The target is a type II peptidyl carrier protein from an unclassified Streptomyces.

Target sequence: MIGPLWREEPDMRGASWDARLEAIVRENCPHLDDDVSLTADDLLVDLGLDSLAMAAIVVQTEETFGFVFPDDELTAETFATMGTVWEAVSRLLATAR

Starting nanobody, numbered sequentially along its chain: QVQLVESGGGLVQAGGSLRLSCAASGYTDGVFIYGWFRQAPGKEREGVAAMIVARGTALYADSVKGRFTISRDKGKNTVYLQMDSLKPEDTATYYCAAYVRLPSGRYPIQWGQGTQVTVSS

Folding the sequences together gives this model.
Amino acid sequence: MIGPLWREEPDMRGASWDARLEAIVRENCPHLDDDVSLTADDLLVDLGLDSLAMAAIVVQTEETFGFVFPDDELTAETFATMGTVWEAVSRLLATAR
Amino acid sequence: QVQLVESGGGLVQAGGSLRLSCAASGYTDGVFIYGWFRQAPGKEREGVAAMIVARGTALYADSVKGRFTISRDKGKNTVYLQMDSLKPEDTATYYCAAYVRLPSGRYPIQWGQGTQVTVSS
């Protein structure tokens, strides 16, 4: 027998993301109050995301998760919401080896 | 400490161009992001361009994309903002900024004093 069966993948429809990513985003979005829940569809630009905050999030995410964003992922579309950021991070983690 | 000194601001007609410079000195080895912010009267300060130093990657606000270019002269520790196709709504005080990685693990932002850009129609 070759090893145990792997576990079922998490259901991502519930807008779950790694808590470390949320902490990074909260640190860099000055209008996001500590008592406000983030949803996958909240626009980060409405929470204070600008070009400098996006750059800081990129660097901190790369350091925290151990990968490098391709330059073509560094767009307003990628960083539009928590949902789009987590989709990009998840995809890049799956391809990082 | 990092010191940032902006220059190159002034009065320019709409459609014109201007190049801002930011001379960095001090603990520049700790800088991992350079950026340009602007603030118009009665508005919040907004980031318009950023450069991730290790990669040279530039990021822009949508309102300036295609018109503004951030660049760096590594040998002179100088960061530039080339502003083309200027519009009256680009009128603001422009600030150079640096994110500095300290040995303590803190990431303070150092600010310049600002330079005025006025775009007349």
């Amino acid at each position: 027998m070759i090893g145990p069966l792997w576990r079922e993948e998490p259901d991502m429809r519930g807008a779950s993301w790694d808590a470390r990513l949320e902490a990074i985003v909260r640190e860099n979005c000055p209008h996001l109050d500590d008592d406000v829940s983030l949803t996958a569809d909240d626009l980060l630009v409405d929470l204070g995301l600008d070009s400098l905050a996006m750059a800081a999030i990129v660097v901190q995410t790369e350091e925290t998760f151990g990968f490098v964003f391709p330059d073509d992922e560094l767009t307003a579309e990628t960083f539009a919401t928590m949902g789009t950021v987590w989709e990009a991070v998840s995809r890049l983690l799956a391809t990082a080896r | 400490q990092v010191q940032l000194v902006e220059s190159g601001g002034g009065l320019v007609q709409a459609g014109g161009s201007l190049r801002l410079s930011c001379a960095a000195s001090g603990y520049t080895d700790g800088v991992f992001i350079y950026g340009w912010f602007r603030q118009a009267p009665g508005k919040e300060r907004e980031g318009v361009a950023a450069m991730i130093v290790a990669r040279g990657t530039a990021l822009y606000a949508d309102s300036v994309k295609g018109r503004f270019t951030i660049s760096r002269d590594k040998g002179k520790n100088t960061v530039y903002l080339q502003m083309d196709s200027l519009k009256p709504e680009d009128t603001a005080t422009y600030y150079c900024a640096a994110y500095v990685r300290l040995p303590s693990g803190r990431y303070p932002i150092q600010w310049g004093q600002g330079t005025q850009v006025t775009v007349s129609s």

All structures and binding effects described here are inferred by computation, not measured.

The first variant carries I52->Y in the binder's CDR2, where isoleucine rests against the target's helical residues A55, V58 and V59. Predicted affinity falls, and the starting design remains the parent. No reliable bound pose emerges, but a tyrosine ring is probably too bulky for this aliphatic patch.

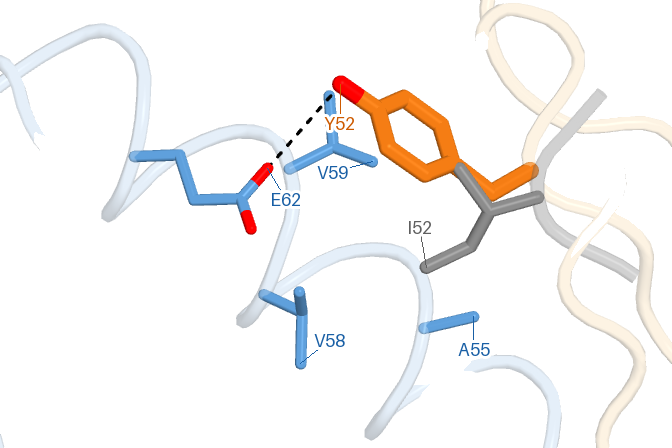
Binder mutation I52->Y, with the old side chain in gray, the new one in orange and target A55, V58, V59 and E62 in blue. Here and below, any dashes link polar atoms that lie close in one sampled model; only those that persist from model to model count as bonds in the text.

G35->A/A97->S alters two small binder residues: G35 only grazes target L52, and A97 has no consistent partner. The pair is predicted to be harmful. The binding geometry is uncertain, and the effect of the added methyl cannot be separated from that of the added hydroxyl.

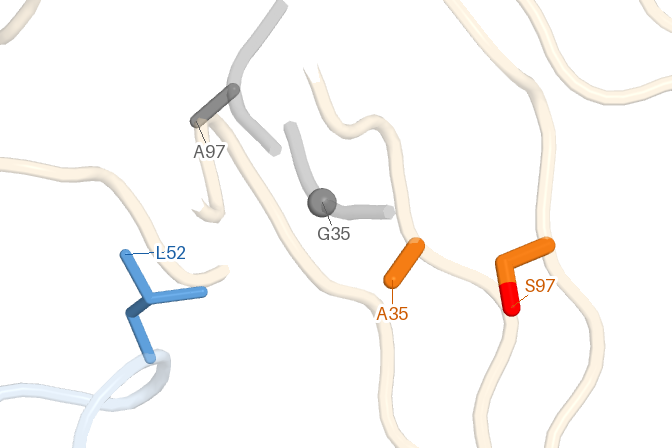
G35->A/A97->S, shown with target L52.

G35->T/T57->K changes the same glycine along with a CDR2 threonine that leans on target L74. This variant is inferior to the parent by the score. It has no dependable pose, so crowding at position 35 and a poorly accommodated lysine both remain possible causes.

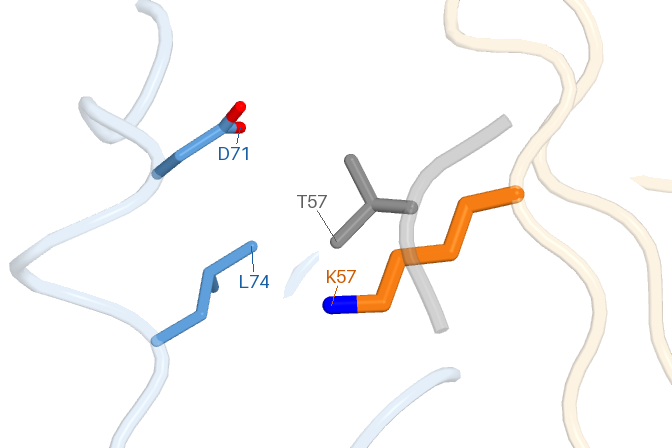
T57->K, shown with target D71 and L74.

I52->V/R55->K shortens the isoleucine lying on target A55, V58 and V59 and replaces an arginine that forms salt bridges with target E62 and D71 and a hydrogen bond to the F69 backbone. The result is a predicted loss, with no settled pose. Lysine keeps the charge but may not reach as many partners as arginine's broad guanidinium group, although the smaller valine could equally be responsible.

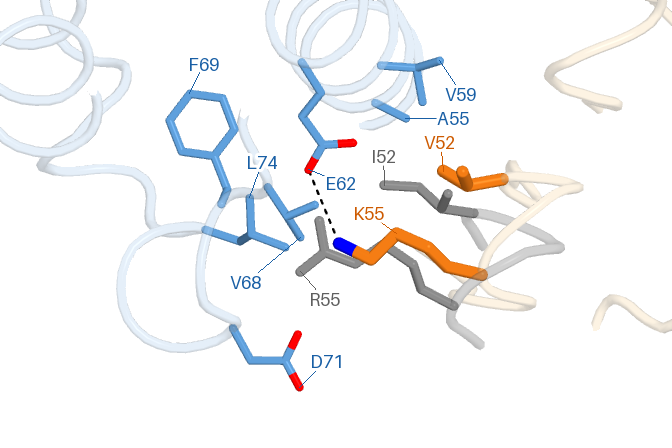
I52->V/R55->K, with target residues including A55, V59, E62, F69 and D71.

T57->S removes a methyl group from the threonine touching target L74. Predicted affinity is essentially unchanged, and the parent is kept. The serine hydrogen-bonds to target D71, while binder A50 and the V48 backbone pick up contacts with target S51. These may offset the lost packing.

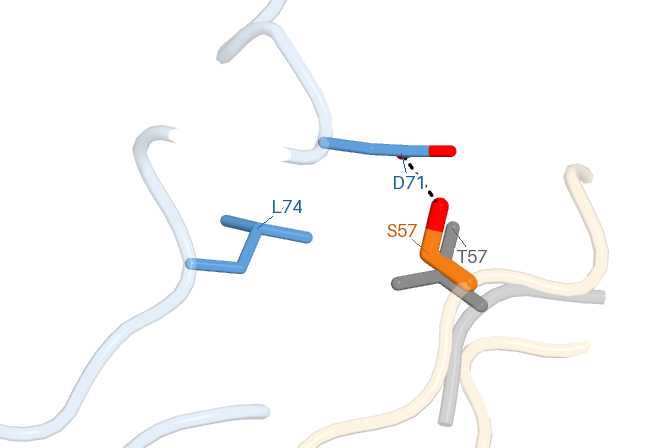
T57->S beside target D71 and L74.

In CDR1, I33->W replaces an isoleucine seated on target A55, A56 and V59. Predicted affinity falls. The variant cannot be placed reliably, and a likely explanation is that the binder approaches the two alanines too closely to admit an indole.

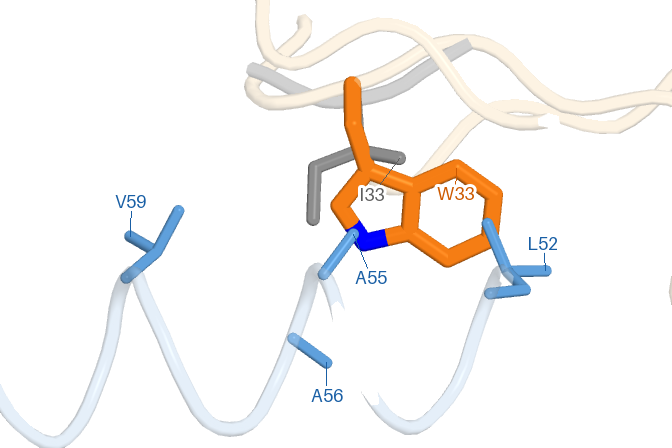
I33->W laid onto the parent's pose, with target L52, A55, A56 and V59.

L59->H changes the CDR2 leucine that covers target M54 and A55. The mutation is predicted to be harmful. Its contacts are uncertain, but a polar imidazole is plausibly a poor match for these nonpolar neighbours.

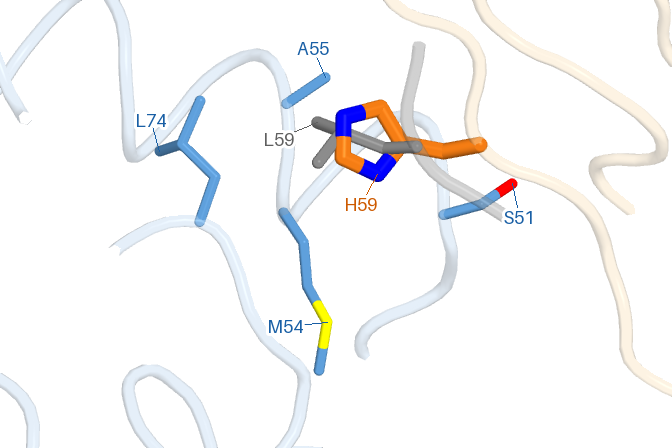
L59->H with target S51, M54, A55 and L74.

F32->Y adds a hydroxyl to the CDR1 ring lying against target V59. Predicted affinity rises, and this variant becomes the parent. The ring still meets V59 and now also hydrogen-bonds to target Q60, so the benefit probably comes from gaining a polar partner while preserving the packing.

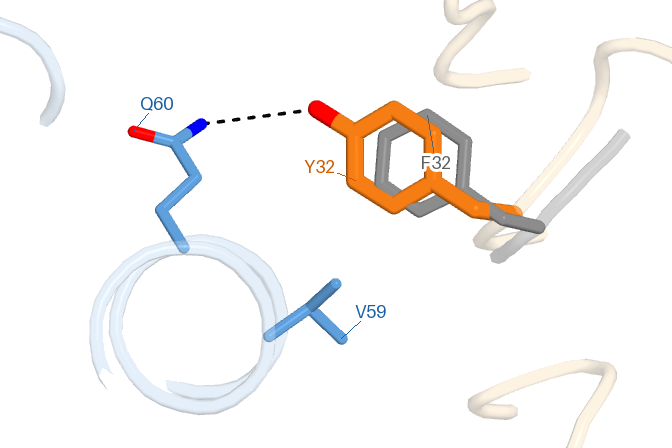
F32->Y beside target V59 and Q60.

On this parent, R101->Y replaces the CDR3 arginine that forms a salt bridge with target E63. A predicted loss follows. Tyrosine touches E63 but cannot complement its charge, which is the likely cost. A hydrogen bond that the parent makes between binder T57 and target D71 also disappears.

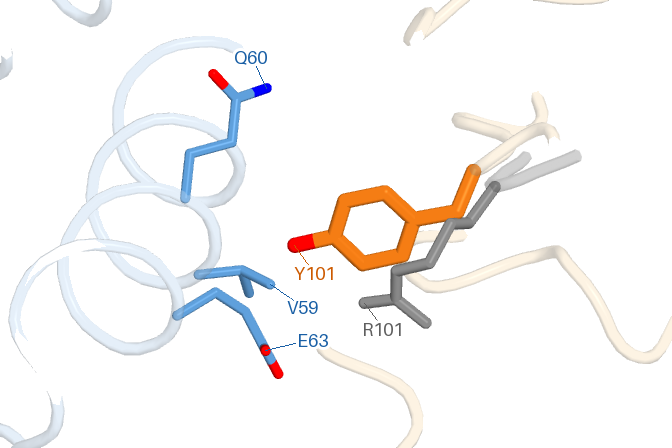
R101->Y with target V59, Q60 and E63.

Y34->F/I52->V strips the hydroxyl from a tyrosine in glancing contact with target L52 and again trims the isoleucine on target A55, V58 and V59. Predicted affinity falls sharply, and the pose is unresolved. Both variants containing I52->V fare poorly, suggesting that the full isoleucine matters, though neither isolates that mutation.

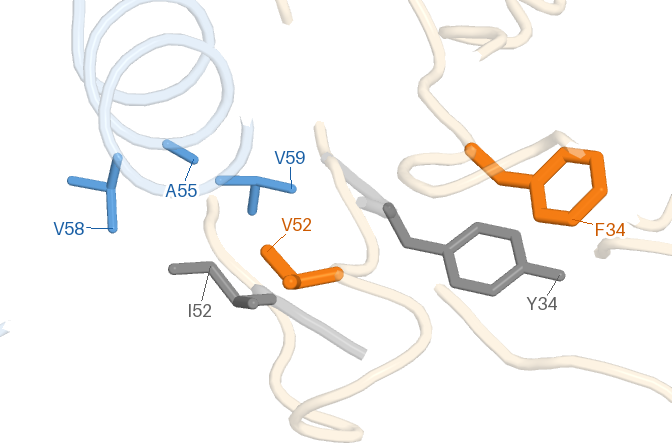
Y34->F/I52->V, shown with target A55, V58 and V59.

L59->Y puts an aromatic ring in place of the leucine over target M54 and A55. The variant is far inferior by the score. No trustworthy pose is available, but the long, flat side chain may not fit the space that leucine occupies.

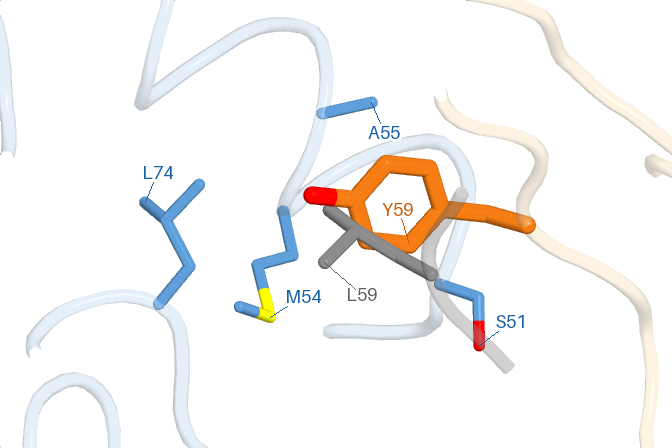
L59->Y near target S51, M54, A55 and L74.

L59->G instead removes the side chain covering target M54 and A55 altogether. The predicted loss is large, and the binding mode is unclear. Because deletion hurts as well as enlargement, leucine appears to supply useful hydrophobic packing of its own.

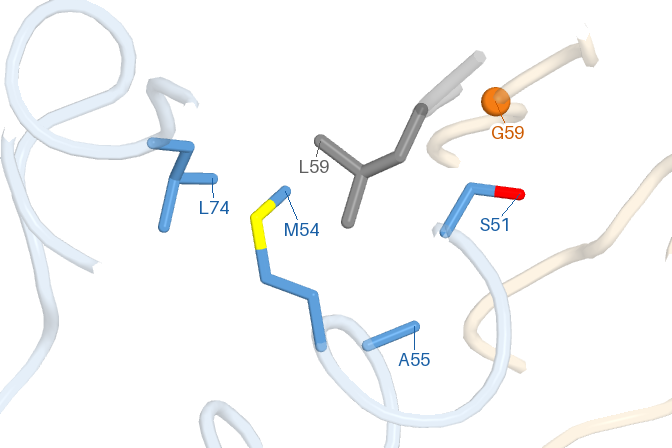
The site of L59->G, with target S51, M54, A55 and L74.

Y32->F/I33->M takes away the hydroxyl bonded to target Q60 and exchanges the isoleucine on target A55, A56 and V59 for a longer, flexible chain. The combination is predicted to be very harmful and yields no well-defined complex. Undoing the tyrosine's earlier benefit probably contributes, and methionine may add a poor fit.

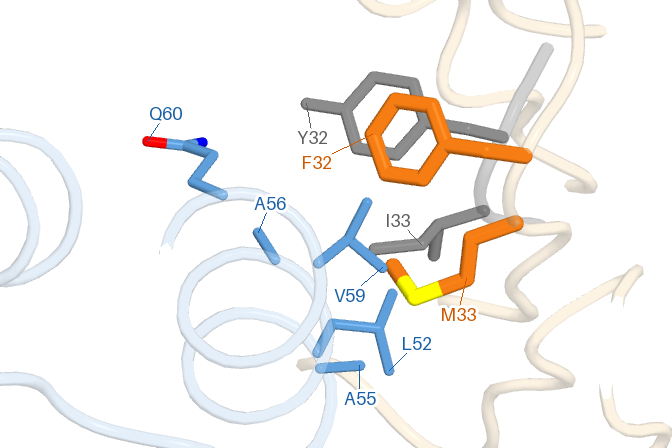
Y32->F/I33->M with target L52, A55, A56, V59 and Q60.

L59->W brings the largest side chain to the leucine's place on target M54 and A55. Predicted affinity falls steeply. Tryptophan keeps those neighbours and adds target S51, V58 and L74, yet the backbone hydrogen bonds from binder G47 and A49 to target S51 vanish, as does the contact of binder I52 with target V58. The indole seems to win its wider footprint by displacing more valuable interactions.

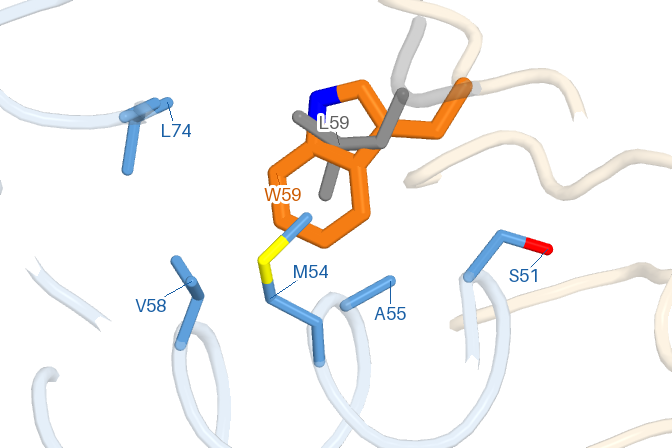
L59->W among target S51, M54, A55, V58 and L74.

Y32->W enlarges the ring that rests on target V59 and hydrogen-bonds to Q60. The outcome is a predicted loss. Tryptophan retains the packing but not that bond, and the bonds from binder G47 to target S51 and from binder T57 to target D71 go too. This supports the view that tyrosine's advantage lies in its well-placed hydroxyl.

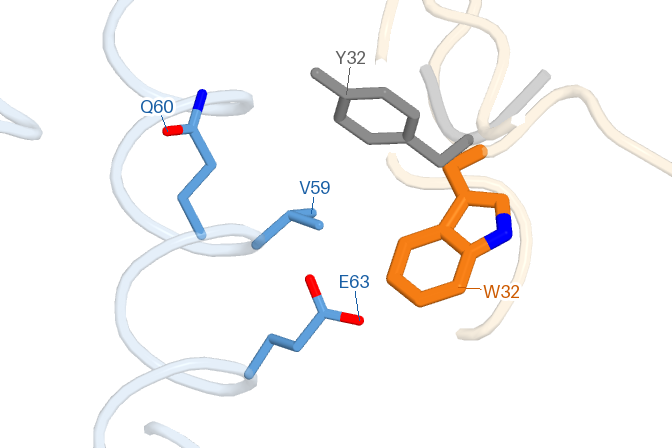
Y32->W with target V59, Q60 and E63.

Y32->F/I33->F removes the hydroxyl that meets target Q60 and sets a ring where isoleucine contacts target A55, A56 and V59. By the score, it is far inferior to the parent. With the pose in doubt, the cause can only be surmised: a missing hydrogen bond, perhaps compounded by excess bulk at position 33.

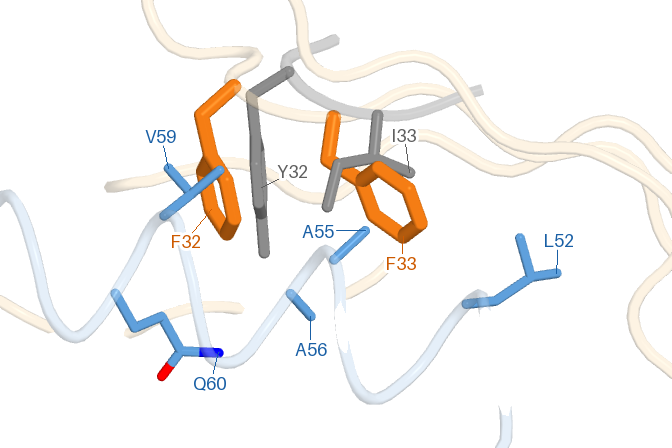
Y32->F/I33->F near target L52, A55, A56, V59 and Q60.

I33->V shortens the same isoleucine on target A55, A56 and V59 by one carbon. Predicted affinity rises greatly, and the variant, carrying both Y32 and V33, becomes the parent. Valine itself contacts only A55, but binder Y32 now reaches target A56 and binder A50 meets target S51. The smaller residue may let the surfaces settle together, consistent with the poor showing of every variant with a bulkier or longer side chain here.

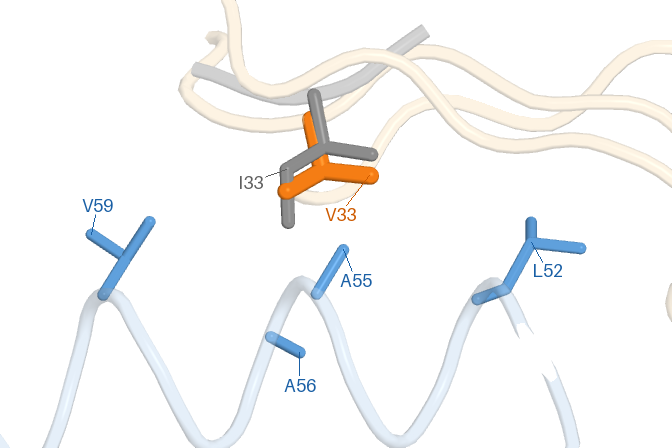
I33->V facing target L52, A55, A56 and V59.

In CDR3, Y107->Q/I109->L replaces a tyrosine that lies against target Q60 in the parent and an isoleucine with no regular target contact. The pair brings a predicted gain and is kept. Neither new residue engages the target steadily, but binder R106 now touches Q60, while Y32 gives up target A56. The loop may have rearranged, although the contacts do not clearly explain the gain and neither mutation can be credited alone.

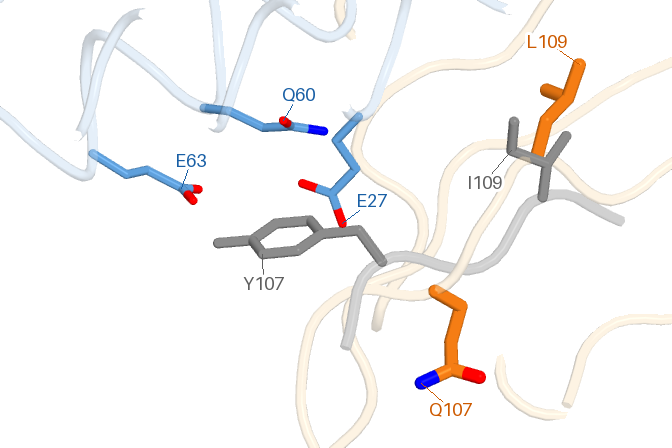
Y107->Q/I109->L, shown with target E27, Q60 and E63.

The best design overall is F32->Y/I33->V/Y107->Q/I109->L. It is far superior to the starting nanobody by the score, and its interface is modelled with confidence.

Final sequence: QVQLVESGGGLVQAGGSLRLSCAASGYTDGVYVYGWFRQAPGKEREGVAAMIVARGTALYADSVKGRFTISRDKGKNTVYLQMDSLKPEDTATYYCAAYVRLPSGRQPLQWGQGTQVTVSS

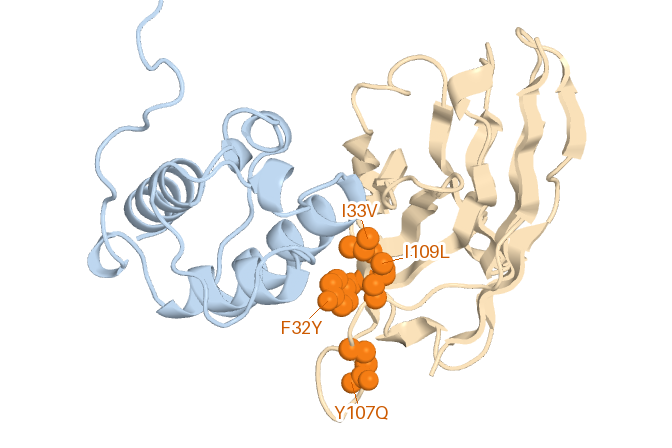
The final complex, with the target in pale blue, the binder in pale orange and the side chains that differ from the start as orange spheres.

The predictions favor a binder that covers the target's helical surface from L52 to V59 with closely sized nonpolar side chains: valine at binder position 33, isoleucine at 52 and leucine at 59. Binder F37, A50, A97 and Y99 complete this cover around target L52, though their individual contributions are untested.

Around that core, the favored residues have specific polar partners. Tyrosine at binder position 32 combines packing on target V59 with a hydrogen bond to Q60, and arginine at 101 pairs with target E63. Arginine at 55 probably matters for engaging target E62, D71 and the F69 backbone, while position 57 accepts threonine or serine beside target D71. The framework also takes part, with E44 bonding to target H31 and the G47 and A49 backbones holding the target's D50–S51 segment.

The changes to avoid, by these predictions, are large rings at binder positions 33, 52 and 59, histidine or glycine at 59, and loss of the Y32 hydroxyl or the R101 charge. Enlarging binder G35 is suspect too, although it is tested only alongside other mutations. On this surface, a side chain that leaves its neighbours room to bind is favored over one that merely touches more of the target.